Engineer: This site on an LRRCT domain-containing protein from Araneoidea mixes greasy side chains with polar groups along strands and loops. A binder must cover the former without leaving the latter short of hydrogen bonds.

Target: MFPLEMRELLVLNLTHNEITLVRQGAFSKLKRLTTLDLSHNQIEYLNFFTTAPSLEILDLSWNRLKDIDSNLFIQLTSLRQLMLASNDISELKEANWKTSPPSLRFIDLSENPIHCDCNLRWLNGTFHVSTVIQGTCATPEDYEDSAIRKASRMLIQRCDEDGNIGTRKKSSYTSPISLL

Starting minibinder: MSELTELNVTLSAERLDPDRERLSAEKAPDINVRIRLEGEPEPRPLDDGVEIAAGDRYALFLHLR

Computed backbone of the complex, before any changes:
């Protein structure tokens, strides 16, 4: 990782650099940084931030991320826009997202292989109604191409307390009392 | 083969006087470093250094070429 000692840096554009790894603390001395563009790289892990309270716009589109790190939002308390389009994200884990800052108003998850099962029920109630969430489900087939937020609402109605989708009862699920 | 890629760039500031600094970059020749000063429409190369007023805001653009 390269050292950056420029304290008044506002925008850092690192797009198209074949970056695979960002070391923890790489941006820690950039106290005024508001925009970080890391799009079009080869980043697989998002665990490198250490306290970036001024960062408002983070672009990680066109990388190789499979999820976000559980500590991301704890470090990015002023984040307003998060672009994650065209990554490999399939599961949106509630624990990673529920600490998102109230300033977050735009999330782009387009072109990710999002799996929309009962574990996604949390999403619809977590974000402010005005927050824009872009992205569609890739799986399961029943939800293919559904908007993620819409799928979350549908799953609230279809999933039971244990996280299973309700199924039609069969005759083999009858009481022990036989009928003749 | 390792798929680790890092950009090794050293960004430096030299104090010219209490109100001015010279910003420069030390890096491999295939790394392009440009700086856009607040109020200027286009980035310019940083390789030979750029003078700024202390506290001026700027954007950096780093590209592997």
């Amino acid at each position: 990782m390269f050292p950056l000692e420029m304290r008044e840096l506002l925008v850092l554009n690192l797009t198209h650099n074949e970056i695979t790894l960002v070391r923890q603390g790489a941006f820690s001395k950039l106290k005024r940084l508001t925009t970080l563009d890391l799009s079009h790289n080869q980043i697989e892990y998002l665990n490198f931030f250490t306290t970036a309270p001024s960062l408002e716009i983070l672009d990680l589109s066109w990388n190789r991320l499979k999820d976000i790190d559980s500590n991301l939002f704890i470090q990015l308390t002023s984040l307003r826009q998060l672009m994650l389009a065209s990554n490999d994200i399939s599961e949106l884990k509630e624990a990673n997202w529920k600490t998102s800052p109230p300033s977050l108003r735009f999330i782009d998850l387009s072109e990710n292989p999002i799996h929309c099962d009962c574990n996604l029920r949390w999403l619809n109630g977590t974000f402010h109604v005005s927050t824009v969430i872009q992205g569609t489900c890739a799986t399961p087939e029943d939800y293919e191409d559904s908007a993620i937020r819409k799928a979350s609402r549908m799953l609230i109605q279809r999933c039971d307390e244990d996280g299973n989708i309700g199924t039609r009862k069969k005759s083999s699920y009858t009481s022990p009392i036989s009928l003749l | 083969m390792s798929e680790l890629t890092e950009l090794n760039v050293t960004l430096s500031a030299e104090r010219l006087d209490p109100d001015r600094e010279r910003l420069s970059a030390e890096k491999a020749p295939d790394i392009n470093v440009r700086i856009r000063l607040e109020g200027e429409p286009e980035p310019r190369p940083l390789d030979d250094g750029v003078e700024i007023a202390a506290g001026d805001r700027y954007a950096l653009f780093l590209h592997l070429r």

Analyst: Nothing here is measured: structures and binding effects alike are computed. Initially, the binder's fifth strand pairs with target L10 to N13, while its opening loop lies along target N17 to R23. Residues belong to the binder unless I call them the target's.

Engineer: What does T10V+L23F+A59Y do, across the first, second and fifth strands?

Analyst: It ranks lower than the start. Originally T10 grazes target P3, L23 meets target M6, and A59 rests on target V11. The variant has no reliable placement, and no single substitution can be blamed.

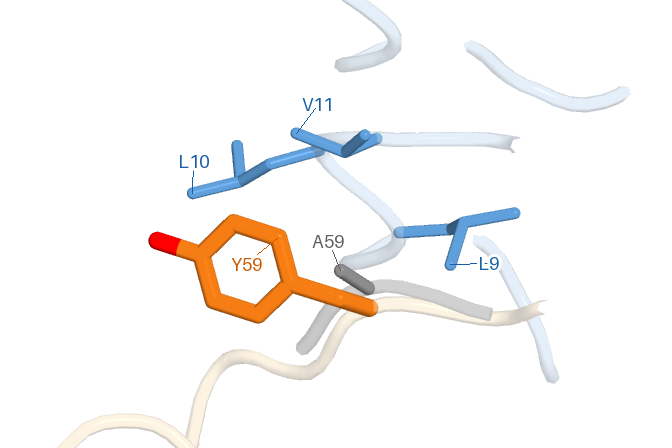
A59Y beside target L9, L10 and V11, with the old side chain gray, the new orange and the target blue. Only one of the repeated predictions is pictured each time, with dashes for its possible hydrogen bonds; the description keeps to bonds found in a majority of the models.

Engineer: And L60M, in the fifth strand?

Analyst: Predicted binding is essentially unchanged. Methionine, also flexible and nonpolar, keeps leucine's packing against target M6 and L9 and its backbone bonds to target V11 and N13. H63 loses its packing against target T15, and leucine stays.

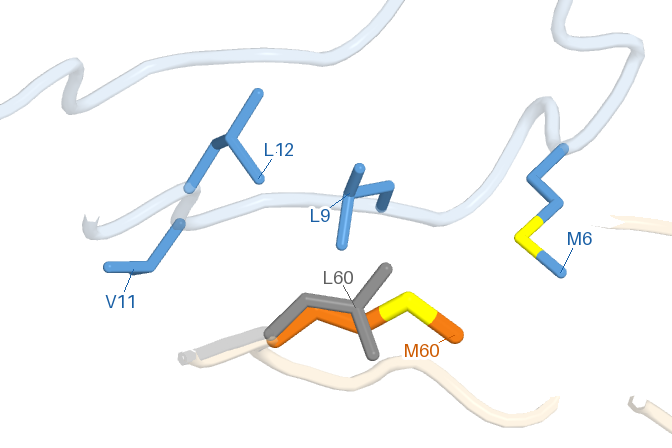
L60M with target M6, L9, V11 and L12.

Engineer: How about L4Y+A59V+L62I?

Analyst: It ranks about level, so it is not kept. Positions 4 and 59 still touch target L21 and V11, respectively. Isoleucine adds target L12 to leucine's partners, target F2 and L14, but the opening loop loses contacts with target I19 and T20.

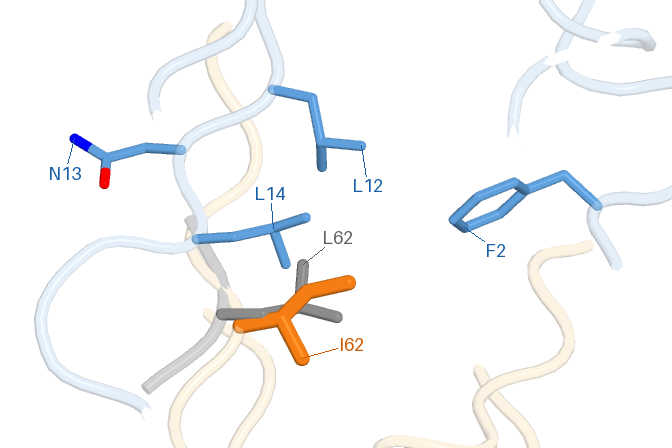
L62I with target F2, L12, N13 and L14.

Engineer: What about L62H?

Analyst: That is predicted to impair binding, with no dependable pose. Polar histidine probably suits the greasy patch at target F2 and L14 less well than leucine.

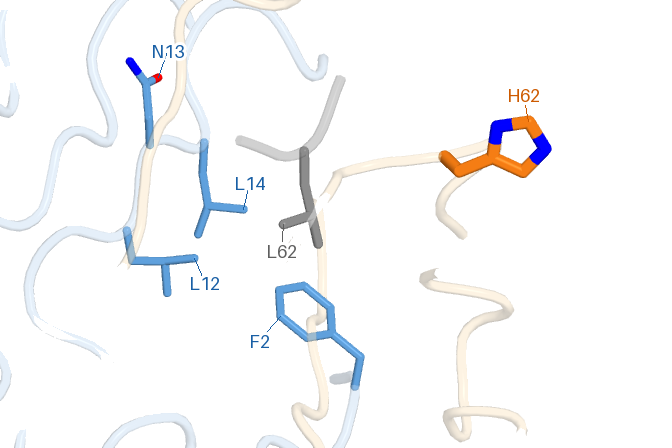
L62H overlaid on the earlier pose, near target F2, L12 and L14.

Engineer: And Y58M+L62S+H63T, all in the fifth strand?

Analyst: A predicted loss. It replaces the tyrosine against target M6, E8 and L9, the leucine against target F2 and L14, and the histidine at target T15. Reduced nonpolar coverage may matter, but the new contacts are uncertain.

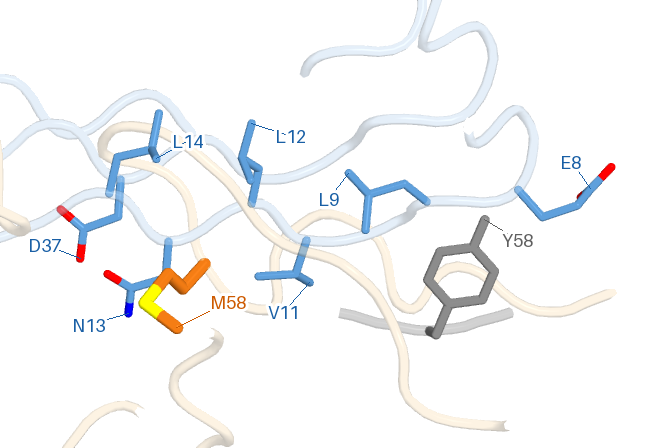
Y58M overlaid on the earlier pose, near target E8, L9 and V11.

Engineer: What comes of L11G+L62I+L64R?

Analyst: A large predicted gain, making this the running best. In the first strand, L11's packing against target M6 gives way to glycine's backbone hydrogen bonds with target P3 and E5, and T10 settles against target P3. Removing the side chain plausibly lets the backbones approach. I62 keeps target L14 but loses target F2, while R64 retains only the backbone bond to target N17. The credit belongs to the combination.

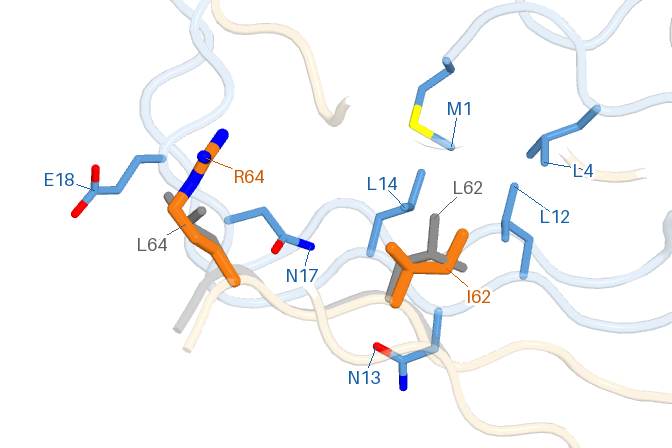
L62I and L64R with target L12, L14, N17 and E18.

Engineer: From there, how does A13L+Y58F+A59M fare?

Analyst: It ranks far lower. F58 keeps tyrosine's packing partners and M59 still meets target V11. However, position 13 loses its light touch on target E5 and M6, G11 its bond to target E5, and H63 its packing against target T15. Bulkier leucine may disturb the first strand's approach, though this trial cannot isolate that.

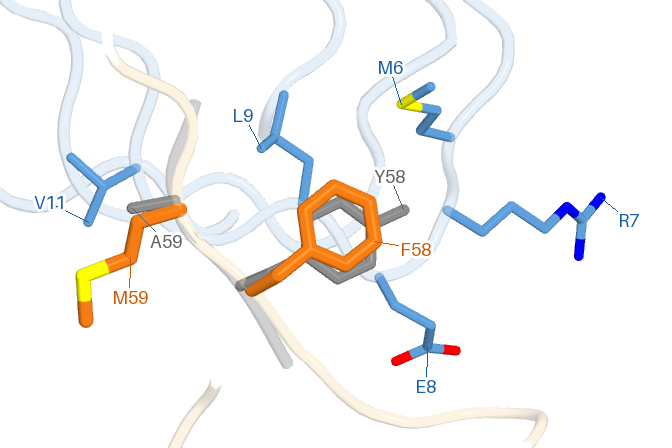
Y58F and A59M with target M6, E8, L9 and V11.

Engineer: And Y58K?

Analyst: It is predicted to impair binding severely. The binder adopts another pose, where lysine makes no lasting contact. Although target E8 offers an opposite charge, lysine apparently cannot replace the ring's packing against target M6, E8 and L9.

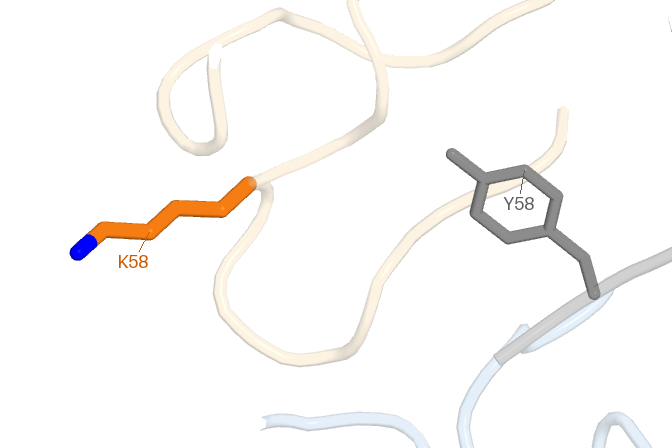
Y58K with the old binder overlaid on the new pose and no target residue near enough to draw.

Engineer: What happens with G11H+Y58M+L60V?

Analyst: A large predicted loss, with no trustworthy placement. Histidine puts a side chain back where glycine pairs with the target backbone, while the other substitutions reduce the bulk facing target M6 and L9. Any of them could contribute.

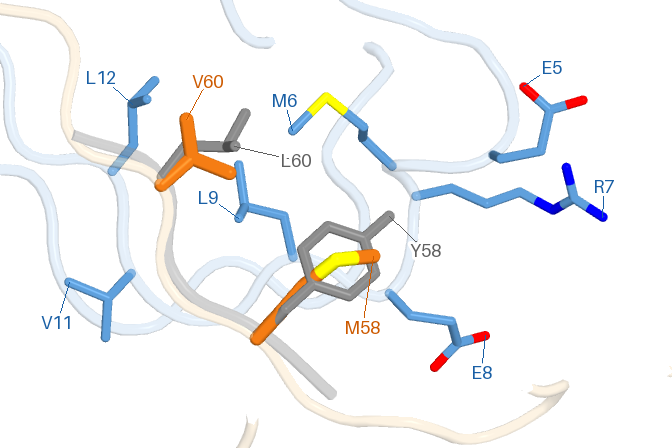
Y58M and L60V with target M6, E8, L9 and V11.

Engineer: And L7F+L60F+I62T?

Analyst: This ranks far below the running best. Loop residue L7 normally touches target N17, L60 target M6 and L9, and I62 target L14. The new contacts are unresolved, but the rings may crowd the interface, and threonine brings a hydroxyl to a nonpolar spot.

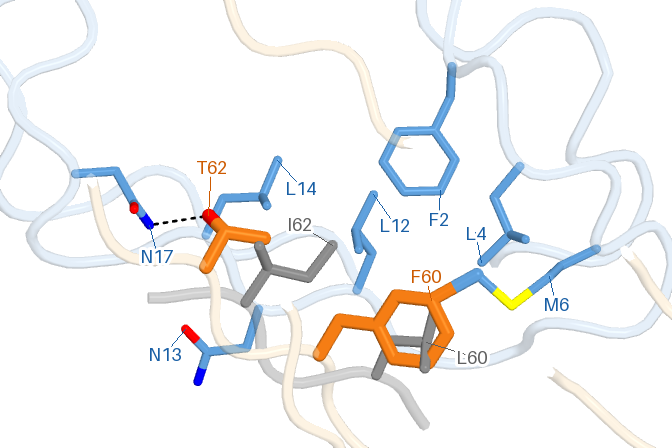
L60F and I62T with target F2, M6, L12 and L14.

Engineer: What does H63N do in the fifth strand?

Analyst: It is predicted to improve binding and is carried forward. Histidine simply rests against target T15, whereas asparagine hydrogen-bonds to target N13 and T15, including the latter's backbone. Its compact amide both donates and accepts, which likely suits these polar neighbours. A13 also gains a backbone bond with target E5, and R64 adds packing and a bond to target N17.

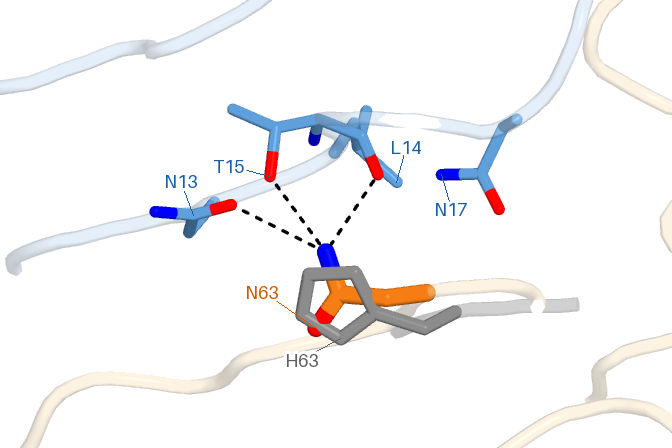
H63N with target N13, L14, T15 and N17.

Engineer: How about Y58V+L60F+R65E?

Analyst: Predicted binding falls sharply, and no pose is convincing. In the running best, Y58 covers target E8 and L9, L60 nestles among target L4, L9 and L12, and R65 has no stable partner. Valine may be too small and phenylalanine too bulky, though the charge reversal could also matter.

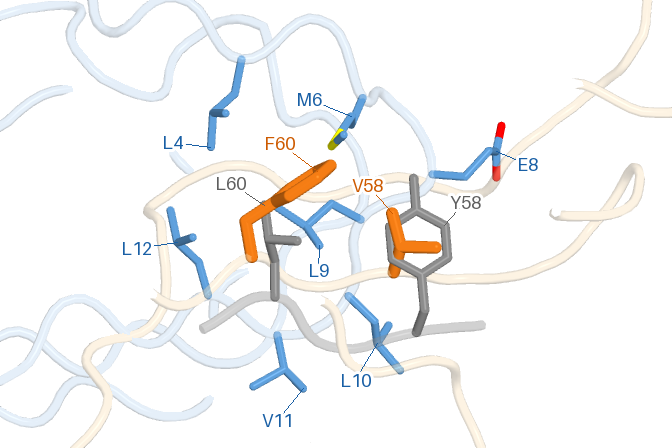
L60F and Y58V overlaid on the earlier pose, near target L4, E8, L9 and L12.

Engineer: And S2N+L23V+A28P?

Analyst: It ranks higher and becomes the running best. In the opening loop, N2 keeps serine's backbone bonds to target T20 and reaches target E18, packing there and bonding to its backbone. L4 gains target V22, while L7 loses target F2. Position 23 still only brushes target M6, and loop position 28 still lacks a steady contact. Asparagine's longer reach is a plausible explanation, but its effect is not isolated.

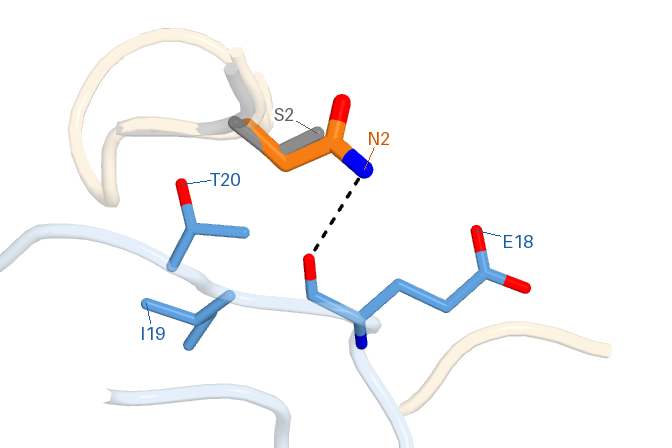
S2N with target E18, I19 and T20.

Engineer: What about G55R, in the loop before the fifth strand?

Analyst: It brings a large predicted loss, and the binder cannot be placed reliably. Glycine only skims target E8, so the contacts do not explain this. The loop may need glycine's small size or backbone freedom.

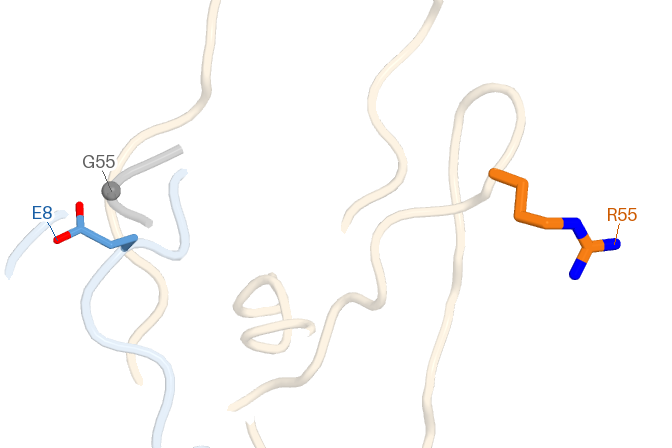
G55R overlaid on the earlier pose, near target E8.

Engineer: How does I31V+A59S+R64S do?

Analyst: It ranks much lower. Third-strand position 31 loses a faint contact with target N17, while S59 still meets target V11. S64 hydrogen-bonds to target N17 but lacks arginine's packing against target N17 and E18 and its backbone pairing with target H16. N63 also loses target N13, and L4 target V22. The shorter side chains may support this region less well.

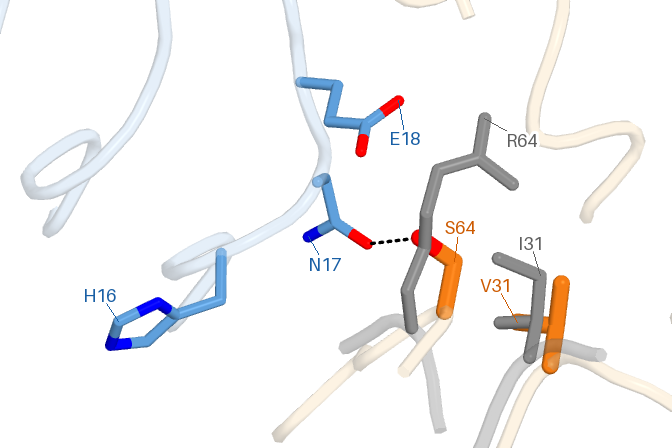
R64S and I31V with target H16, N17 and E18.

Engineer: And E3Q+L4I+R64N?

Analyst: This is predicted to impair binding greatly. Position 3 trades packing against target L21 and R23 for a backbone bond to target T20. L4 reaches target F2, L14, V22 and F27, whereas isoleucine meets only target L21, suggesting a displaced loop. N64 keeps target N17 but loses target H16 and E18, and N63 loses its bonds to the side chains of target N13 and T15. Either region could be responsible.

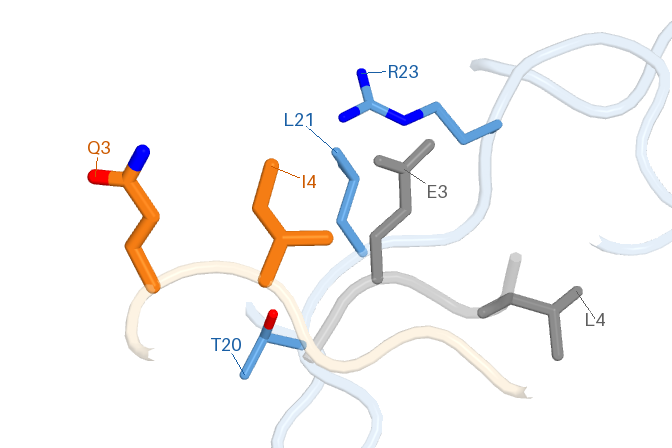
L4I and E3Q near target T20, L21 and R23, with the old binder overlaid on the new pose.

Engineer: Which design comes out best overall?

Analyst: The one carrying S2N+L11G+L23V+A28P+L62I+H63N+L64R. It ranks far above the start, and its predicted interface is confident.

Final sequence: MNELTELNVTGSAERLDPDRERVSAEKPPDINVRIRLEGEPEPRPLDDGVEIAAGDRYALFINRR

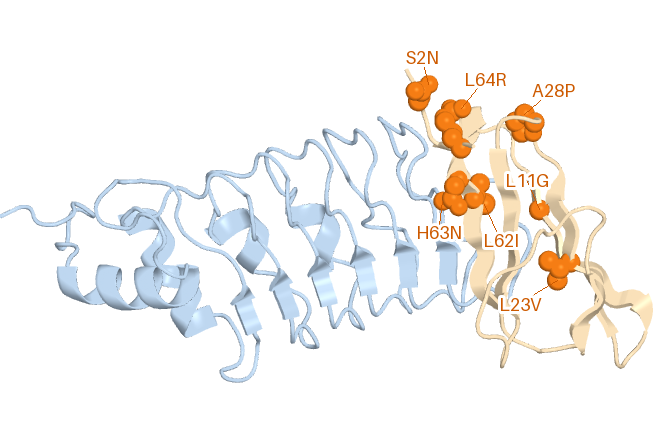
The final complex, with the target pale blue, the binder pale orange and side chains that differ from the start as orange spheres.

Engineer: So what does this target want from a binder?

Analyst: The predictions favor backbone pairing along two stretches: the fifth strand against target L10 to N17, and the first against target P3 and E5, with small G11 and A13. For packing, they favor tyrosine at 58, leucine or methionine at 60, and isoleucine or leucine at 62, with L4 reaching the patch around target V22 and F27. On the polar side, they favor asparagine at 63 for target N13 and T15, the only gain traced to one substitution. N2 and R64 near target E18 have support only in combinations.

They disfavor lysine at 58, histidine at 62 and arginine at 55. More tentatively, since these come with other substitutions, they argue against bulk at 11 and 13, phenylalanine at 60, small polar residues at 62 and short ones at 64.